Biochemist: The target is a DsrE/DsrF-like family protein from Euzebya: MIASAALVLNAGSANEQTITALGLVERLVERGVTVRVFAHDEAAVLSAGTHPVARAVEGLIRKGVLGGPLQWIVETDASVALGVDGRQATGVIEGDHAELWGVVRDADLVLSVGVGS

The starting binder is: MSLSPEDYAELGKMILEEFRKRGVSEETLRALDAAMRALAEDPDVPAEEAAERLPEEYADIFEEIVERFRERNR

A model of the two together, with the target as the first chain:
């Protein structure tokens, strides 16, 4: 039985991969699964400013109460490199590999979505 | 070589799975936290150096998995 899931995202476009990942996050949250997202590389824009999917990301974050089942973590270096560190949606958490390790350590399921490295 | 978040997460999961199969203590998990942080700070750090706080049995496991992972991703 899965109680927690981690998603590692690296793509910043509003493509089918991204939409599928958001849908998965929504379904997991609706099932009561604790979800933690780690967005790095171009994915740092997904939760920022006027990006096409930013409203959906904000909606997912808001579904959680304070300390709820969804955390959206953006890699700090990626956010800065893309110039969106000041434009992240309310509730986005800044993190690095230390936060990623904690996410992985506590997750029953770890999924990566996006282009391969 | 650089270590993507995806690679770092996969590596950490592989190591943690092996440690948990053997019944790992909280003290050993804290030593693993230190080892994983060392890998994050310097992806090329010698595995035995990153594992210096781990008990010998767990350090051997950590080193083997890290070396195997590095060879796979070369």
């Amino acid at each position: 039985m899965i109680a927690s899931a981690a998603l590692v995202l690296n793509a910043g476009s509003a493509n089918e991969q991204t939409i599928t990942a958001l849908g998965l996050v929504e379904r997991l949250v609706e099932r009561g699964v604790t979800v933690r997202v780690f967005a790095h590389d171009e994915a740092a824009v997904l939760s920022a400013g006027t990006h096409p999917v930013a409203r959906a990301v904000e909606g997912l974050i808001r579904k959680g109460v304070l300390g709820g089942p969804l955390q959206w973590i953006v890699e700090t270096d990626a956010s800065v490199a893309l110039g969106v560190d000041g434009r992240q949606a309310t509730g986005v958490i800044e993190g690095d590999h230390a936060e990623l390790w904690g996410v992985v350590r506590d997750a029953d399921l770890v999924l990566s979505v996006g282009v391969g490295s | 070589m650089s270590l993507s978040p995806e690679d770092y997460a996969e590596l950490g999961k592989m190591i943690l799975e092996e440690f948990r199969k053997r019944g790992v203590s909280e003290e050993t998990l804290r030593a693993l936290d230190a080892a994983m942080r060392a890998l994050a700070e310097d992806p090329d750090v010698p595995a035995e150096e990153a594992a210096e706080r781990l008990p010998e049995e767990y350090a051997d496991i950590f080193e083997e998995i890290v070396e195997r992972f590095r060879e796979r991703n070369r």

Structural biologist: All structures and effects here come from a prediction model, and real binding may differ.

Biochemist: The first candidate changes the binder's first helix: P to E at position 5, and R to H at position 20. What happens?

Structural biologist: The modelled interaction gets much weaker, with no reliable placement. Binder P5 originally rests against target F38 and H40, while R20 hydrogen-bonds to the target's R105 backbone. Either loss could matter.

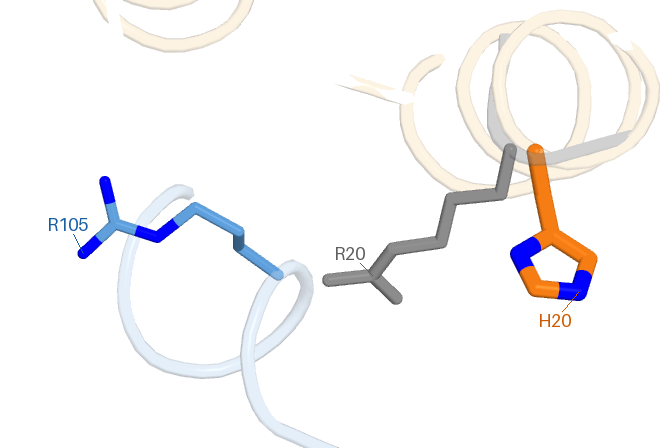
R to H at position 20, overlaid on the earlier pose near R105, with the old side chain gray, the new orange and target residues blue. Dashes in these pictures mark polar contacts in a single prediction; a bond that most other predictions lack is treated as absent in the text.

Biochemist: What about A to L at position 9?

Structural biologist: That greatly weakens the modelled interaction and leaves the pose uncertain. Binder A9 only grazes target V104 and V110, so there may be too little room for leucine.

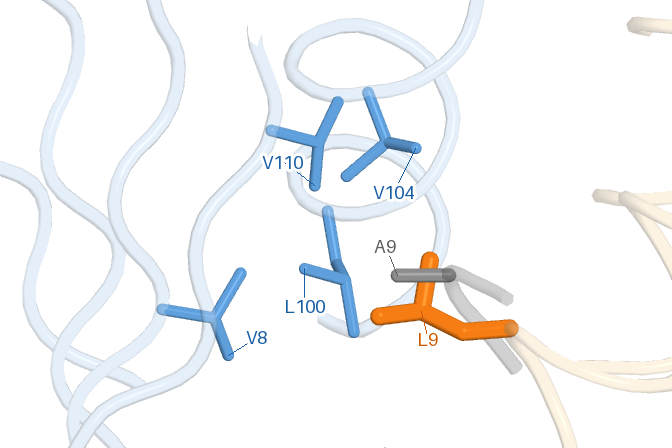
A to L at position 9, near target V8, L100, V104 and V110.

Biochemist: And S to T at position 4, in the opening loop?

Structural biologist: The modelled interaction is essentially unchanged, so the original stays. Serine brushes target S117; threonine makes no lasting contact. Binder L16 loses contact with target W101, and R20 its hydrogen bond, at little apparent cost.

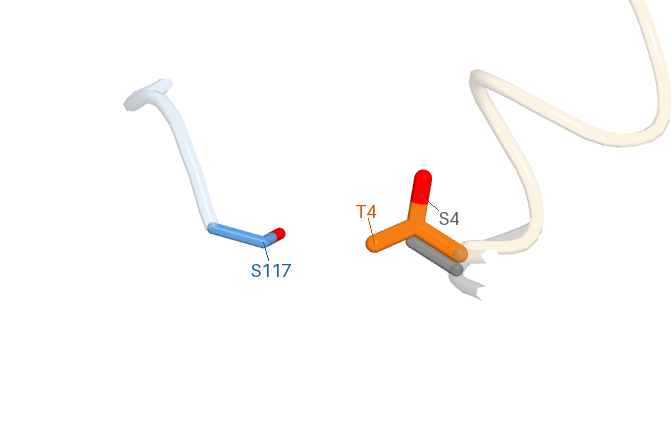
S to T at position 4, near target S117.

Biochemist: Next, P to N at position 5 with R to F at position 20?

Structural biologist: A far weaker modelled interaction, without a dependable pose. Asparagine may suit target F38 less than proline does, and phenylalanine cannot reproduce arginine's hydrogen bond, but the effects are inseparable.

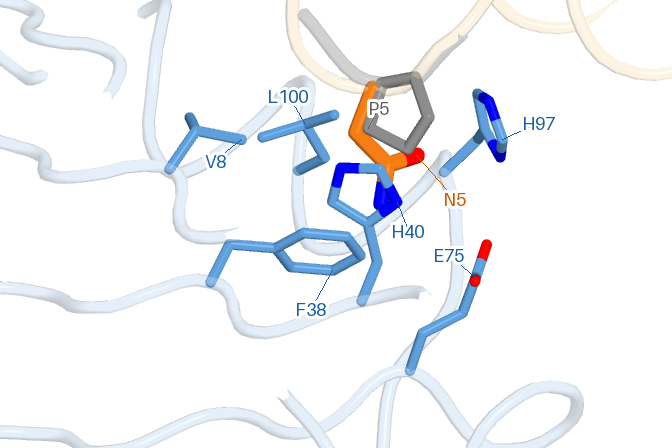
P to N at position 5, overlaid on the earlier pose near target F38 and H40.

Biochemist: How about P to F at position 5, plus R to A at position 30 in the second helix?

Structural biologist: The modelled interaction gets stronger, and this becomes the working design. Binder F5 keeps target F38 and H40 and also reaches E75, D96, H97 and L100, suggesting the ring fills space that proline leaves empty. Binder A9 now meets target L100, and L3's backbone hydrogen-bonds to H97. Position 30 has no steady contact either way, though its contribution isn't tested separately.

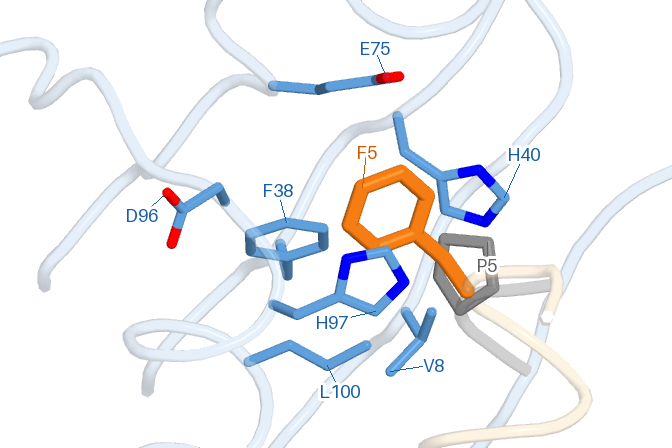
P to F at position 5, among target F38, H40, E75, D96, H97 and L100.

Biochemist: From there, R to E at position 20 and D to Y at position 33?

Structural biologist: The modelled interaction weakens sharply, and no convincing pose emerges. Binder D33, in the second helix, hydrogen-bonds to target W101 and forms a salt bridge with R105. Tyrosine lacks that charge, and glutamate cannot donate R20's hydrogen bond.

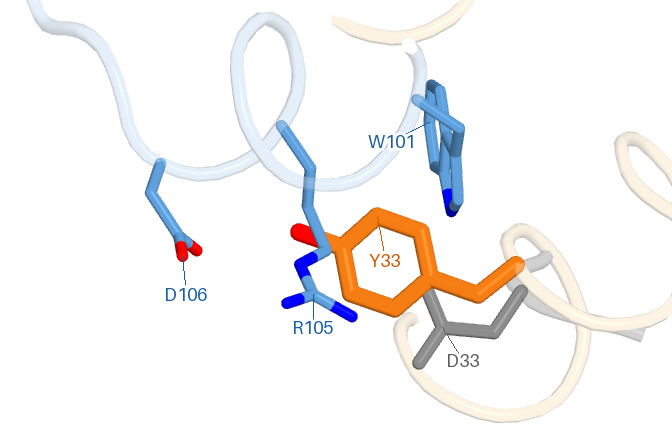
D to Y at position 33, overlaid on the earlier pose near target W101 and R105.

Biochemist: What does Y to L at position 8 do?

Structural biologist: It weakens the modelled interaction. Binder Y8 lies against H97, L100 and W101 on a target helix; leucine reaches only H97, and neighbouring A9 loses target L100. A broad ring seems to cover this surface better.

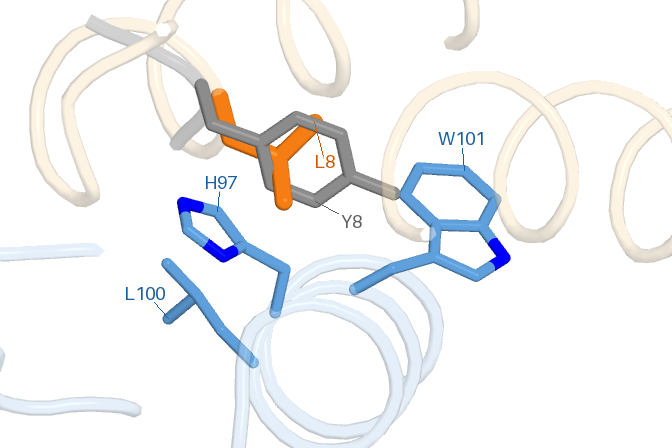
Y to L at position 8, beside target H97, L100 and W101.

Biochemist: And G to I at position 12 with M to G at position 36?

Structural biologist: Much weaker in the model, with no settled pose. Binder G12 skims target W101 and V104, where isoleucine could crowd the interface. Glycine at 36 removes methionine's packing against W101 and may loosen the second helix.

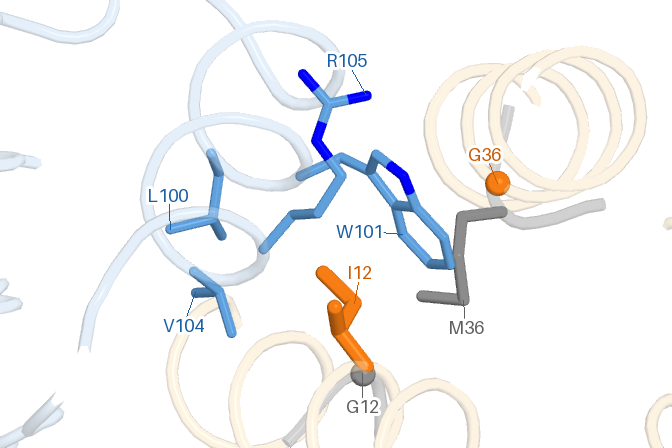
G to I at position 12 and M to G at position 36, near target W101 and V104.

Biochemist: Suppose we take L to M at position 16 and L to W at position 32?

Structural biologist: The modelled interaction becomes far weaker, and the placement unreliable. Both binder leucines, one from each helix, contact target W101; L16 also meets V104 and R105. Being hydrophobic may not suffice if the shape changes.

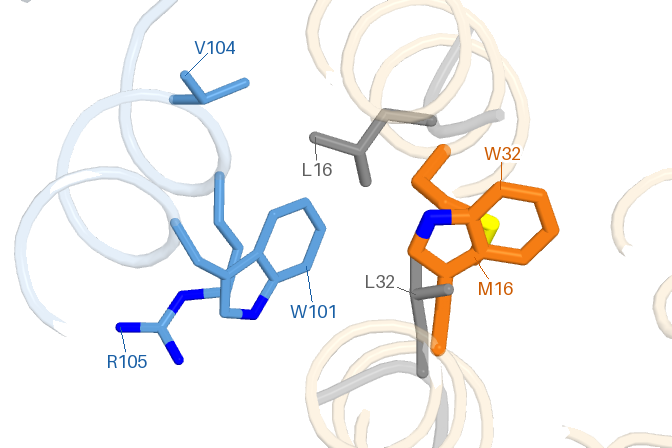
L to M at position 16 and L to W at position 32, overlaid on the earlier pose near target W101.

Biochemist: What about L to M at position 16 with D to L at position 33?

Structural biologist: Again the modelled interaction is much weaker, with no trustworthy pose. Leucine offers neither of binder D33's polar links to target W101 and R105, though M16 could share responsibility.

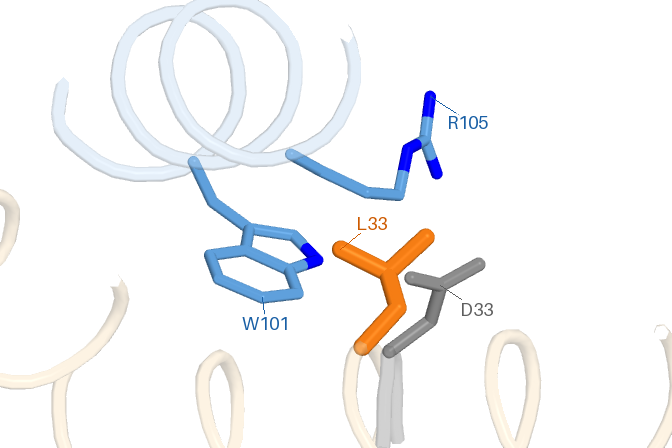
D to L at position 33, overlaid on the earlier pose near target W101 and R105.

Biochemist: Then Y to I at position 8 and D to P at position 33?

Structural biologist: They weaken the modelled interaction greatly, leaving its geometry unresolved. Isoleucine removes the ring lying against target H97, L100 and W101, while proline removes aspartate's charge and may distort the binder's helix.

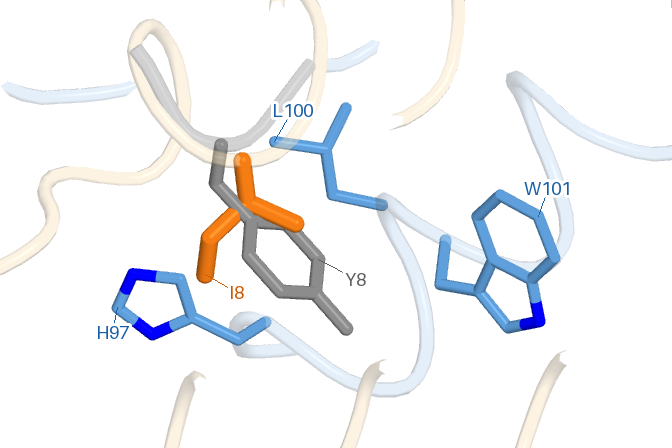
Y to I at position 8, overlaid on the earlier pose near target H97, L100 and W101.

Biochemist: And D to Y at position 33 alone?

Structural biologist: That is enough to make the modelled interaction far weaker. Tyrosine touches target W101, but the hydrogen bond and salt bridge vanish. The binder shifts, and its L3 and F5 lose target H97 and D96, respectively. Aspartate apparently helps hold the whole pose.

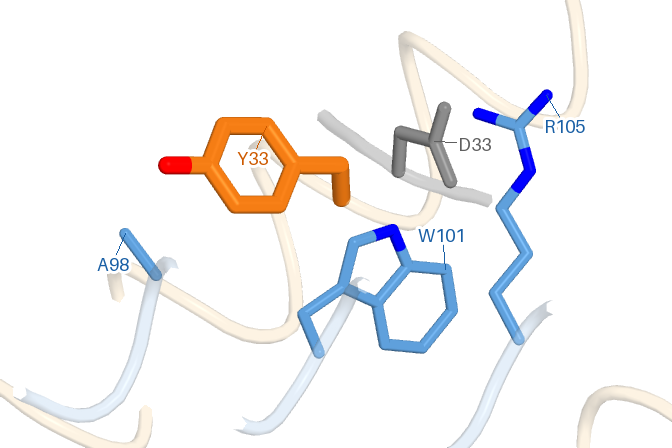
D to Y at position 33, near target A98, W101 and R105.

Biochemist: How does F to S at position 5 fare with A to Y at position 40?

Structural biologist: The modelled interaction gets weaker. Binder S5 touches target H40 and hydrogen-bonds to H97, but gives up most of the ring's packing, and L3 loses its hydrogen bond. Binder Y40, like alanine, contacts only H97. The lost packing is a plausible but unisolated cause.

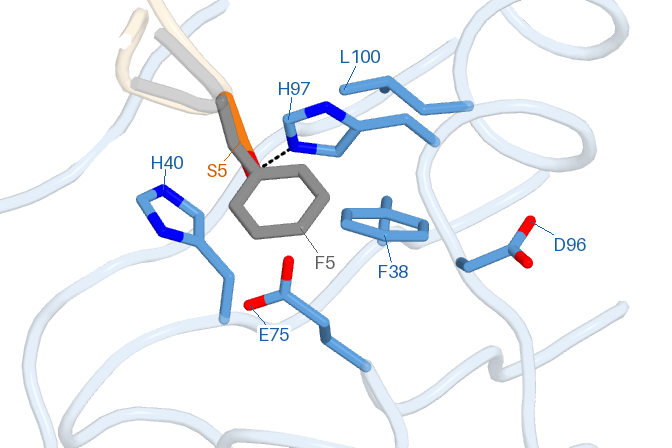
F to S at position 5, among target F38, H40, H97 and L100.

Biochemist: What of L to T at position 3 and E to Y at position 6?

Structural biologist: The result is a much weaker modelled interaction. Binder Y6 touches more of the target, including V8, S112 and S117, and hydrogen-bonds to V113's backbone, but loses glutamate's hydrogen bonds to N10 and H40. T3 loses the backbone bond to H97. The extra contacts apparently don't compensate.

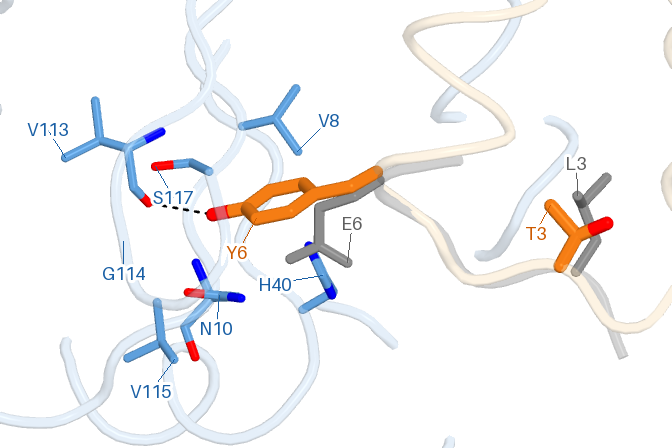
E to Y at position 6 and L to T at position 3, with target V8, N10, H40 and V113.

Biochemist: And E to D at position 6?

Structural biologist: The modelled interaction strengthens, making this the working design. Binder D6 keeps the hydrogen bonds to target N10 and H40, and the shorter side chain no longer sits close to target D41, probably easing charge repulsion.

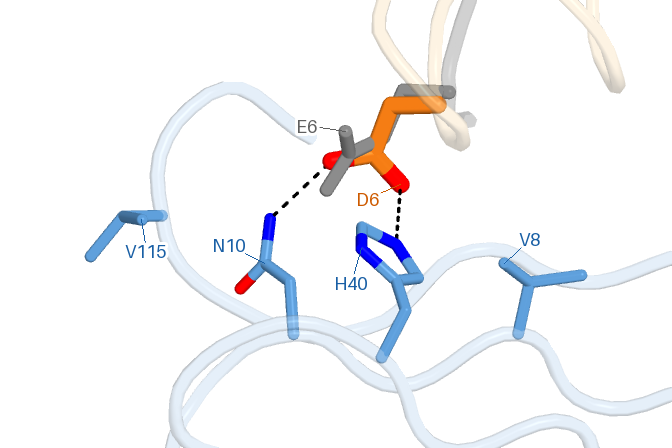
E to D at position 6, beside target N10 and H40.

Biochemist: On that design, L to M at position 3 and Y to F at position 8?

Structural biologist: The modelled interaction gets stronger, so both edits stay. Binder L3 has only a faint contact with target H97 by now; M3 restores the backbone hydrogen bond. F8 retains tyrosine's three packing partners, suggesting the hydroxyl is dispensable. Binder L16 gains contact with target W101 and V104, although R37 approaches the like-charged R105. Neither edit can take sole credit.

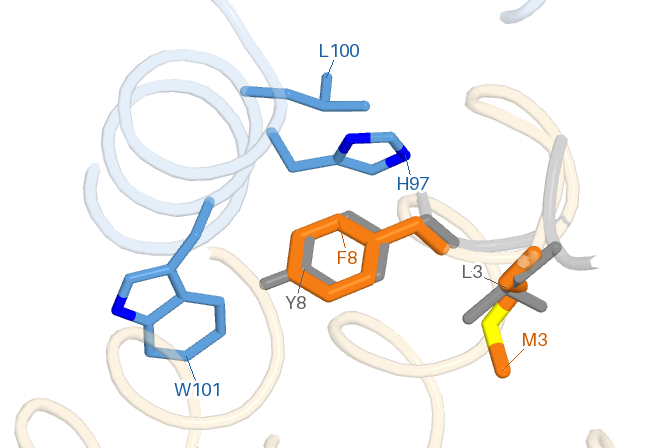
Y to F at position 8 and L to M at position 3, near target H97, L100 and W101.

Biochemist: Which design is best overall?

Structural biologist: That last candidate, with a confidently predicted interface and a modelled interaction far stronger than at the start. It carries M3, F5, D6, F8 and A30: MSMSFDDFAELGKMILEEFRKRGVSEETLAALDAAMRALAEDPDVPAEEAAERLPEEYADIFEEIVERFRERNR

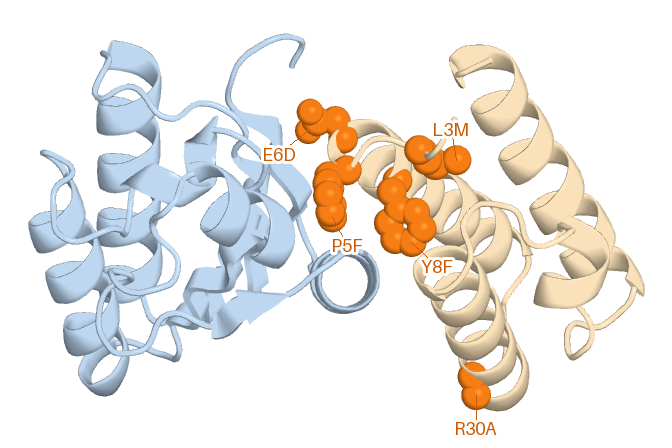
The final complex, target pale blue and binder pale orange, with side chains that differ from the start as orange spheres.

Biochemist: So what does this target want from a binder?

Structural biologist: The predictions favor aromatic rings at binder positions 5 and 8, covering target F38, H40, H97, L100 and W101. They favor aspartate at 6, hydrogen-bonding to target N10 and H40, and at 33, pairing with W101 and R105. Binder L16, L32 and M36 supply hydrophobic packing around target W101, while the backbone at position 3 bonds to H97.

They argue against replacing D33, swapping the ring at 8 for leucine, or enlarging A9. More tentatively, since the evidence comes from paired edits, avoid small or polar residues at 5 and bulk at 6 or 12.